Designing a nanobody against a Saccharothrix anti-sigma factor antagonist

The target is an anti-sigma factor antagonist from Saccharothrix, possibly just one domain of it, and the binder is a nanobody. Every structure and binding outcome here is a computed prediction, with no experiment behind it.

Target sequence: MLDTSSKNDIVTVEATSYRGVPVLAVCGELDSTTIQPLRTGLSDQLDQRPPGLVLDLSGVTFMGSTGLQALADAIVRSRQSGTVLAVAAGHRAVLLPLGLTGLDGAVVVRPTVHDAVAAVLPR

Starting nanobody: EVQLVESGGGVVQPGGSLRLSCVASRIDYPPLAVAWYRQTPGNQRDWLATIYLFGRTNYADSVKGRFTVSRDNAKNTVYLQMNSLRPEDTALYYCRDIIDDYWGQGTLVTVSS

Folding the sequences together gives this model.
Amino acid sequence: MLDTSSKNDIVTVEATSYRGVPVLAVCGELDSTTIQPLRTGLSDQLDQRPPGLVLDLSGVTFMGSTGLQALADAIVRSRQSGTVLAVAAGHRAVLLPLGLTGLDGAVVVRPTVHDAVAAVLPR
Amino acid sequence: EVQLVESGGGVVQPGGSLRLSCVASRIDYPPLAVAWYRQTPGNQRDWLATIYLFGRTNYADSVKGRFTVSRDNAKNTVYLQMNSLRPEDTALYYCRDIIDDYWGQGTLVTVSS
């Protein structure tokens, strides 16, 4: 990798909790070579059928079509499980591709984790 | 590797209708966003309509009300229903995956008496 590629990023996916809501925090570039930890983390959380789930993309620096597909799959799974899914993102690297694909109209998007958690909590 | 193939073009009289198909093959996932374009000789391709994965659509003013785009994700197919066709609709019609920037080869529509 270091001698043949312009990509040298590491993707991290961490499961945390905020106000009782599971939060998956993602950092790095999301593409076909880095996507599997995110897919696994999403599947693990959605299989538990939580009432709400936040996908924190605030640390994502690039979101390719593979990352967008993983989000689309998560949207479908969340609807099937009865999970309210929200995305935390406030920056162009995520917001622009969400807009280009129309996914920003299919899932709750908020600028911060705090706002996204508030959106999935019961009223 | 990814291939988009348009079909359904042909010759039709003014006022007629045609339905074009755009089939995406050699992909594991339905295209996230597909647009239709058309082109006449000597001109740039004109955007007509876009459809997103979950069904949202946008249309160019020139075709709004006459053309309808739809999709069947199970078949990886996007459709363009063209009604009330006019001679100025004569063109080569293309579908495009606007995210990954793949184009089909086009299907010819001719509207004439």

The site is mostly helical. One stretch of the target runs from S65 to R79, and another from G99 to A106, with G102 in a loop. Residues are numbered sequentially along each chain, not by an antibody scheme. Each round changes the incumbent, the best design so far, and is compared with it.

Round 1 tries F54->W + I98->L. The binder's F54, in CDR2, rests against target I75, V76, L103 and A106, while its I98, in CDR3, only grazes target L100. The variant is predicted to lose affinity. It has no dependable pose; tryptophan may be too bulky, but the two changes cannot be separated.

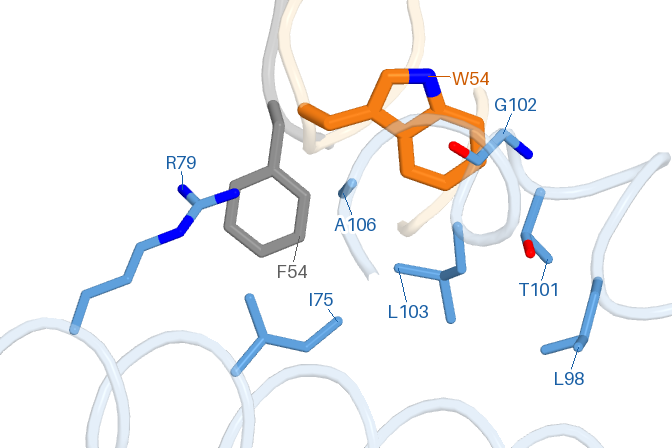
F54->W overlaid on the incumbent's pose near I75, L103 and A106, with the old side chain gray, the new one orange and target residues blue. In every panel, a dashed line is a polar contact in that particular model; the discussion ignores those that don't recur across predictions.

Round 2 makes F54->Y + I98->M, replacing the same nonpolar ring and the same glancing isoleucine. This variant will presumably bind much more weakly than the incumbent. Its placement is uncertain, and either change could be responsible.

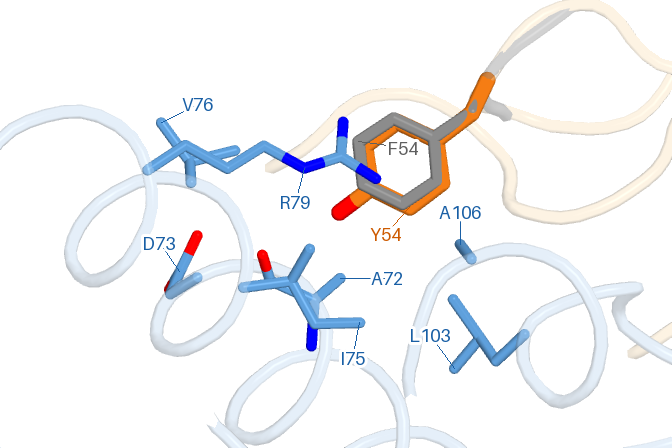
F54->Y overlaid on the incumbent's pose near target I75, V76 and L103.

Round 3 brings L32->T to CDR1, where the leucine contacts target L68, Q69 and T101. The thing to know is that it greatly weakens the predicted interaction. No reliable pose emerges, but a shorter, more polar threonine probably cannot fill the leucine's space.

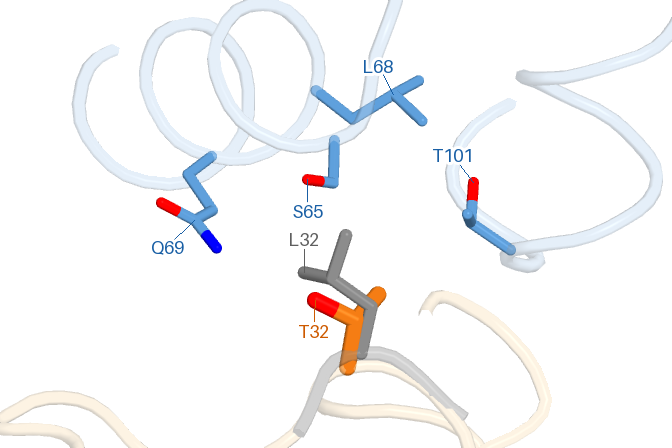
L32->T overlaid on the incumbent's pose near target L68, Q69 and T101.

Round 4 takes F54->Y alone, at the ring facing target I75, V76, L103 and A106. The design is predicted to rank far below the incumbent as a binder. Its pose is unresolved, though the added hydroxyl plausibly finds no partner among these nonpolar side chains. This change could by itself account for round 2.

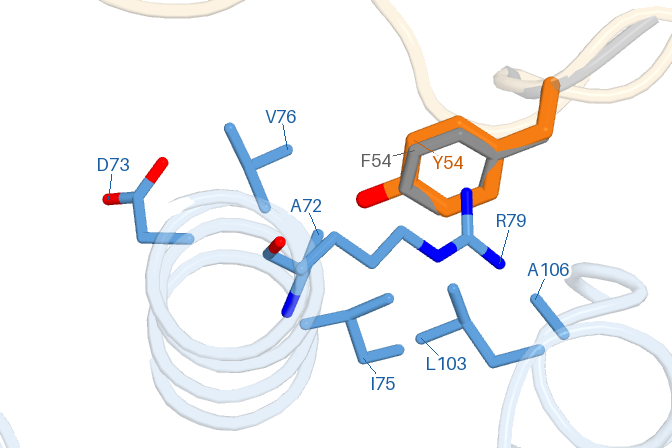
F54->Y overlaid on the incumbent's pose beside target I75, V76 and A106.

Round 5 tries Y29->K. This CDR1 tyrosine lies against target Q69, A72 and D73 and hydrogen-bonds to D73. The variant loses predicted affinity and cannot be placed with confidence. Lysine could in principle pair with D73, but its flexible chain may be a poor substitute for a flat ring.

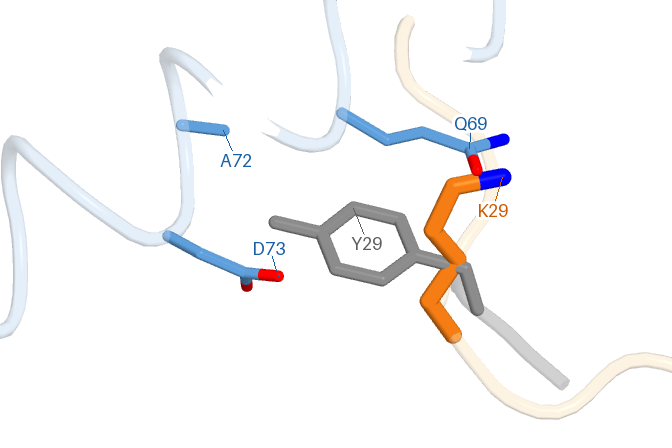
Y29->K overlaid on the incumbent's pose near target Q69, A72 and D73.

Round 6 combines Y52->W + D100->F. The binder's Y52, in CDR2, covers target T101 and G102, and its D100, in CDR3, hydrogen-bonds to target S65. We expect weaker binding than the incumbent's. The pose is unclear; phenylalanine cannot make that hydrogen bond and tryptophan needs more room, so either might matter.

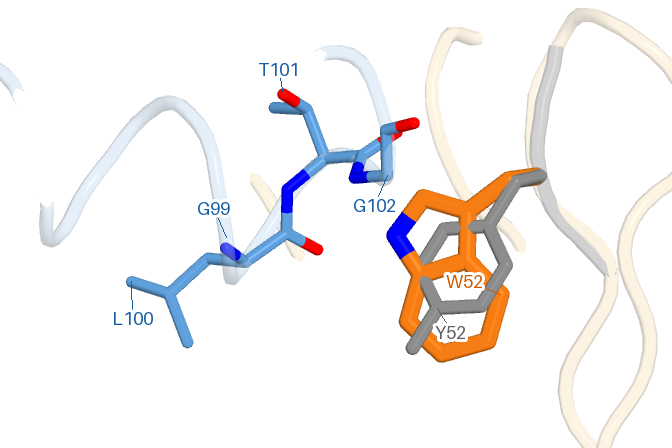
Y52->W overlaid on the incumbent's pose near target T101 and G102.

Round 7 makes L32->Y, again at the leucine touching target L68, Q69 and T101. This weakens the modelled interaction. No pose is trustworthy, but with threonine also faring poorly, the space seems suited to a medium-sized nonpolar side chain.

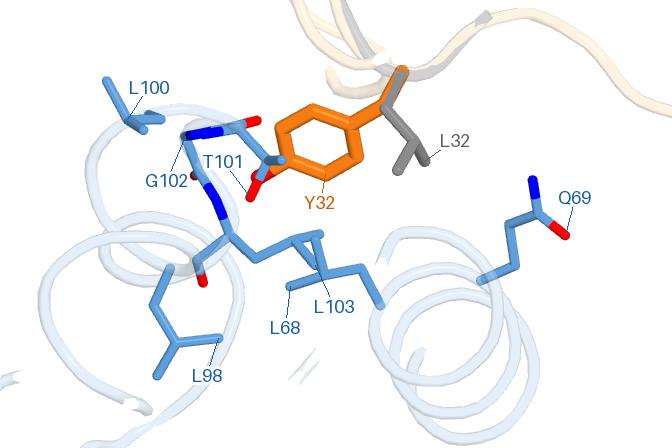
L32->Y overlaid on the incumbent's pose near target L68, Q69 and T101.

Round 8 puts F54->D opposite the patch the phenylalanine covers, target I75, V76, L103 and A106. In the prediction, the binder falls far below the incumbent and finds no settled position. Losing the ring and burying a charge against hydrocarbon would both be costly.

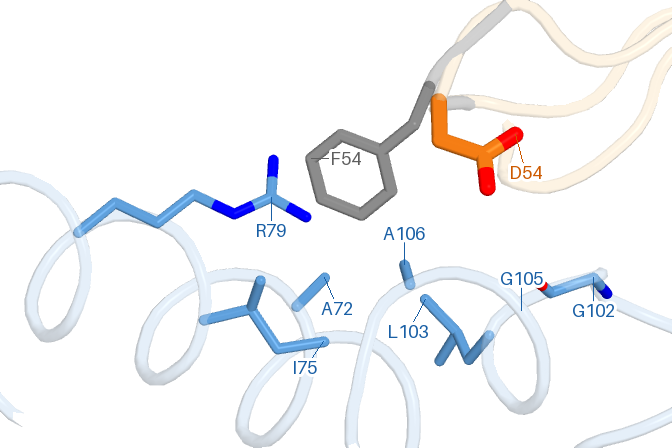
F54->D overlaid on the incumbent's pose near target I75, L103 and A106.

Round 9 tries D100->E, lengthening the binder's acid that hydrogen-bonds to target S65. The variant gains predicted affinity and becomes the incumbent. Glutamate makes the same bond, so the contacts do not explain the gain, though the extra reach may ease the geometry.

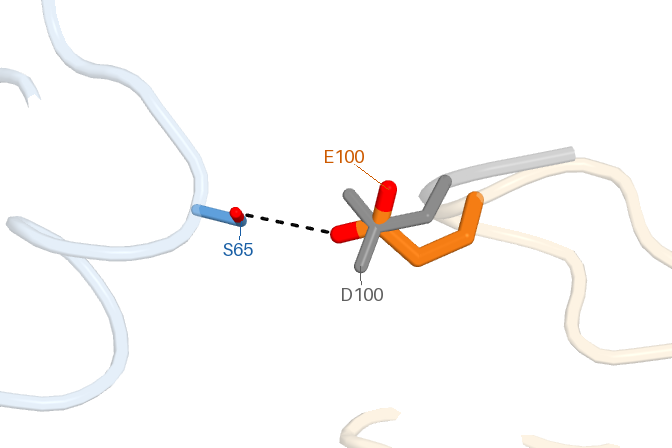
D100->E beside target S65.

Round 10 makes Y29->E. In the new incumbent, the tyrosine touches target Q69 and D73, hydrogen-bonding to the backbone of Q69 as well as to D73. Binding is expected to be much weaker. The pose is undetermined, but glutamate removes the ring and probably repels D73.

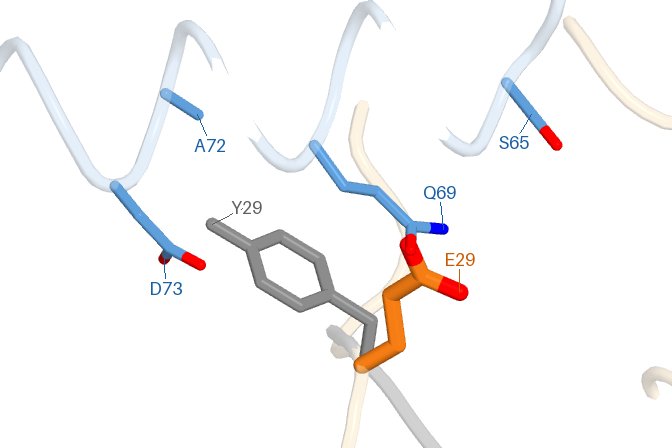
Y29->E overlaid on the incumbent's pose near target Q69 and D73.

Round 11 introduces P30->W at a CDR1 proline with no consistent target contact. The computed interaction weakens. W30 meets target V76 and hydrogen-bonds to Q69 through backbone, while binder F54 trades target A72 for R79. Added contacts need not mean a better fit: the tryptophan may displace the binder, or the proline may help shape CDR1.

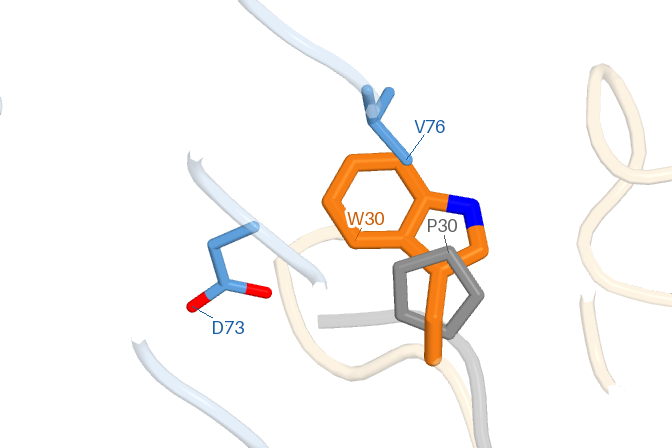
P30->W near target D73 and V76, with the old binder overlaid on the new pose.

Round 12 pairs I99->L + E100->D. The binder's I99, in CDR3, now touches target L100 and T101, and its E100 hydrogen-bonds to target S65. The design is predicted to rank far above the incumbent, and replaces it. L99 contacts target S65, L68 and T101, while D100 only brushes S65. Binder A33 gains contact with T101, and binder L32 lets go of Q69.

Since position 100 is back to aspartate, this design differs from the start only by I99->L. It also ranks far above the start, so the leucine earns the credit. Branching farther from the backbone than isoleucine, it probably reaches L68 more easily.

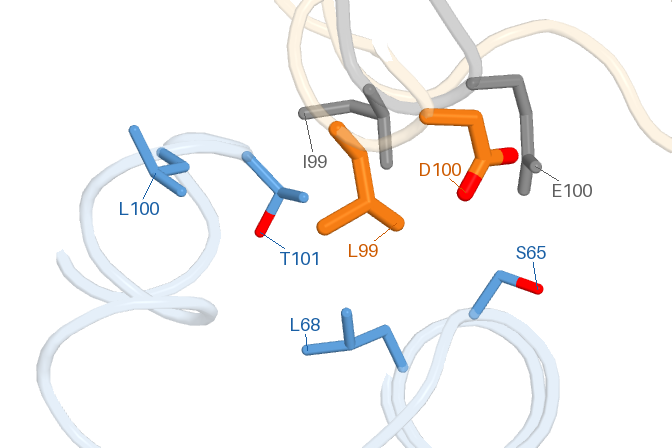
I99->L + E100->D near target S65, L68, L100 and T101.

Round 13 tries Y52->H at the ring covering target T101 and G102. The variant loses affinity in the model. Histidine keeps both contacts and binder L32 regains target Q69, so the contacts alone do not explain the loss. A smaller, more polar ring may cover this surface less well.

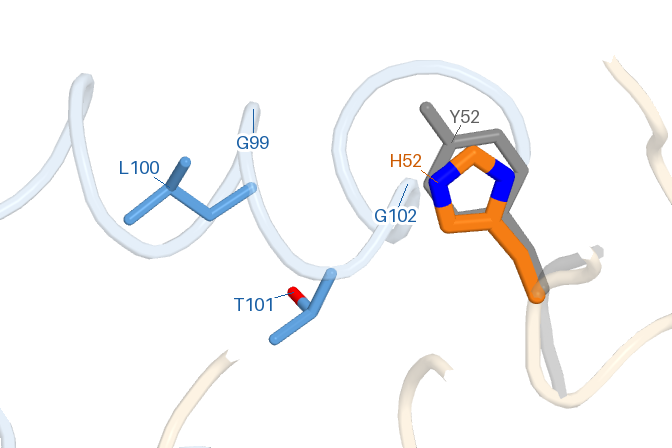
Y52->H beside target T101 and G102.

Round 14 makes Y29->P, where the tyrosine touches target Q69 and D73 and hydrogen-bonds to the latter. Predicted binding is much weaker than the incumbent's. Proline retains only Q69, and losing both the ring and the bond to D73 is the likely cause.

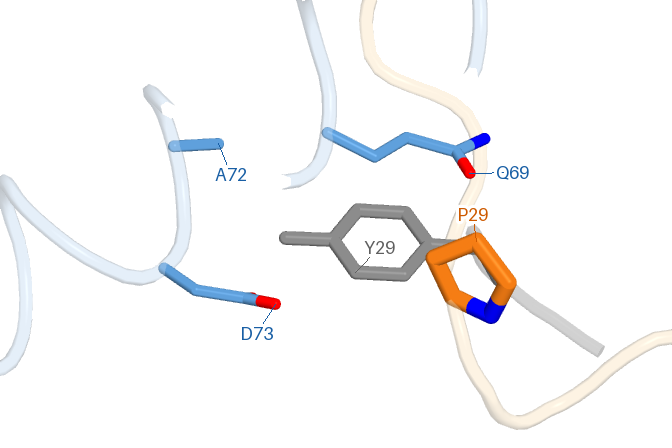
Y29->P near target Q69, A72 and D73.

Round 15 brings I98->W to the binder isoleucine that now rests on target L100. It sharply weakens the predicted interaction. W98 takes up target S65, L68 and T101, while binder L99 loses L68 and T101. The tryptophan appears to evict a neighbor that fits this spot better.

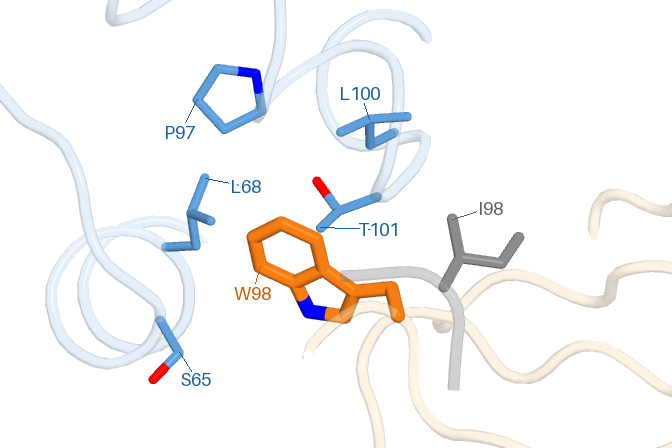
I98->W near target S65, L68, L100 and T101.

Round 16 tries A33->T, at the CDR1 alanine touching target T101. The binder is expected to rank far below the incumbent. There is no dependable pose, but a branched side chain may not fit where binder L32, Y52 and L99 also converge on T101.

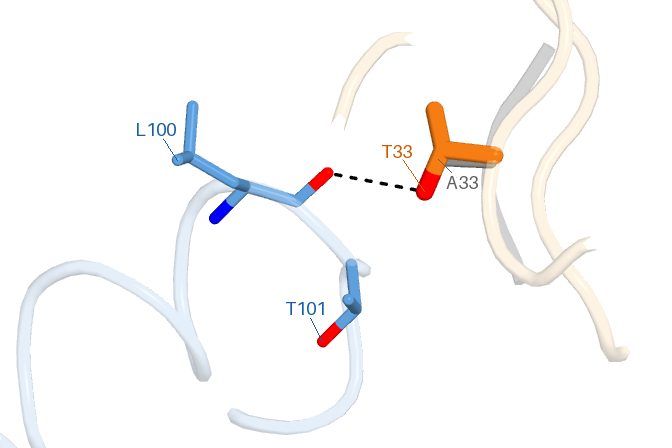
A33->T near target L100 and T101.

Round 17 makes Y29->W, replacing the tyrosine that lies on target Q69 and bonds to D73. The variant loses a great deal of predicted affinity. Tryptophan touches and hydrogen-bonds to Q69 but gives up D73. An aromatic ring alone seems insufficient without a hydroxyl placed to reach that aspartate.

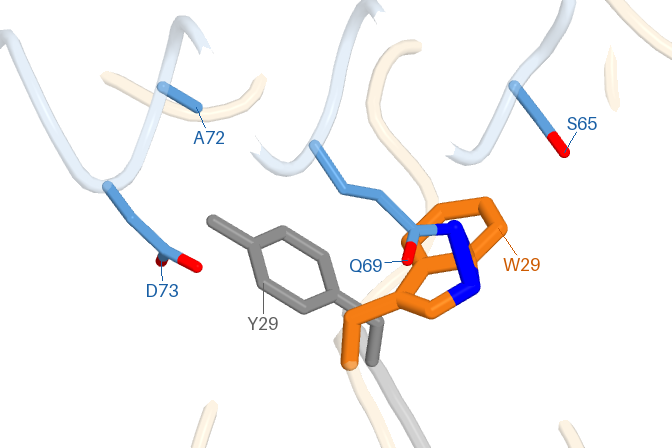
Y29->W near target Q69, A72 and D73.

Round 18 tries Y52->L, at the ring over target T101 and G102. We expect far weaker binding than the incumbent's. The pose is uncertain, though glycine leaves backbone exposed, and a broad, flat ring probably covers it better than leucine does.

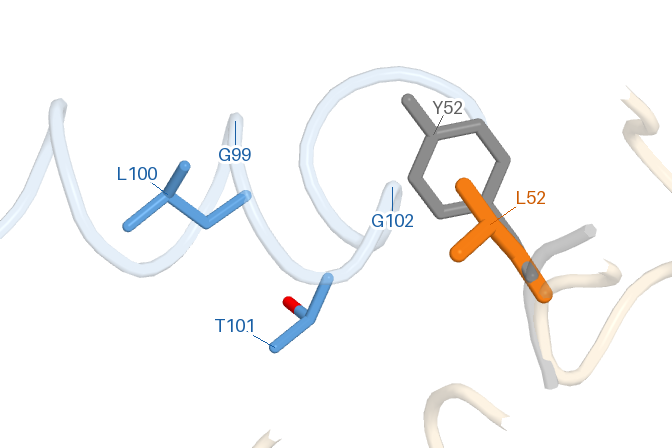
Y52->L near target T101 and G102.

Round 19 makes L32->S, where the leucine now contacts target L68 and T101. This greatly weakens the computed interaction and leaves the pose unresolved. Like threonine, serine is presumably too small and polar to stand in for leucine.

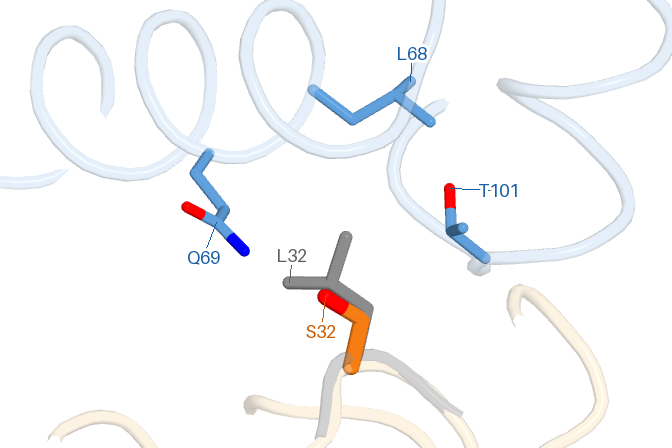
L32->S overlaid on the incumbent's pose near target L68, Q69 and T101.

The best design overall comes from round 12 and carries only I99->L. It is predicted to bind far better than the start, with moderate confidence in its interface.

Final nanobody: EVQLVESGGGVVQPGGSLRLSCVASRIDYPPLAVAWYRQTPGNQRDWLATIYLFGRTNYADSVKGRFTVSRDNAKNTVYLQMNSLRPEDTALYYCRDILDDYWGQGTLVTVSS

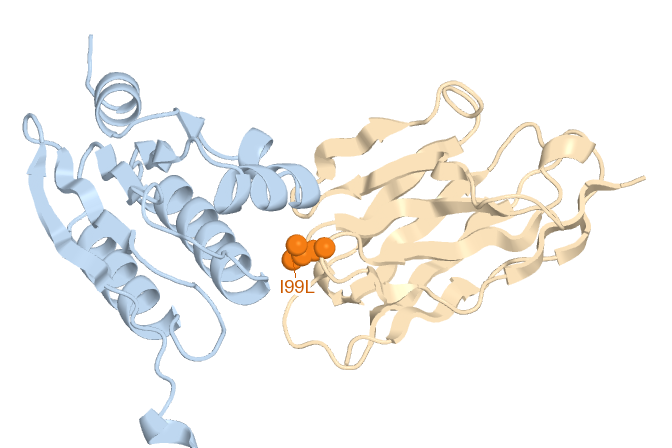
The final complex, with the target pale blue, the binder pale orange and the side chain that differs from the start shown as orange spheres.

For this target, the predictions favor a close-fitting, largely nonpolar surface around its L68 and T101, supplied by leucines at binder positions 32 and 99 and a small alanine at 33. They favor phenylalanine at binder 54 against target A72, I75, V76, L103 and A106, and tyrosine at 52 over target T101 and G102. Binder 29 does best as tyrosine, lying along target Q69 and hydrogen-bonding to D73. Isoleucine at binder 98 meets target L100 and leaves room for its neighbor. Binder 100 accepts either acid, and the best design manages without its hydrogen bond to target S65.

The predictions argue against polar or charged groups at binder 54, shrinking or enlarging 32, branching at 33, smaller side chains at 52, tryptophan at 30 or 98, and replacements at 29 that give up the tyrosine's combination of ring and hydroxyl.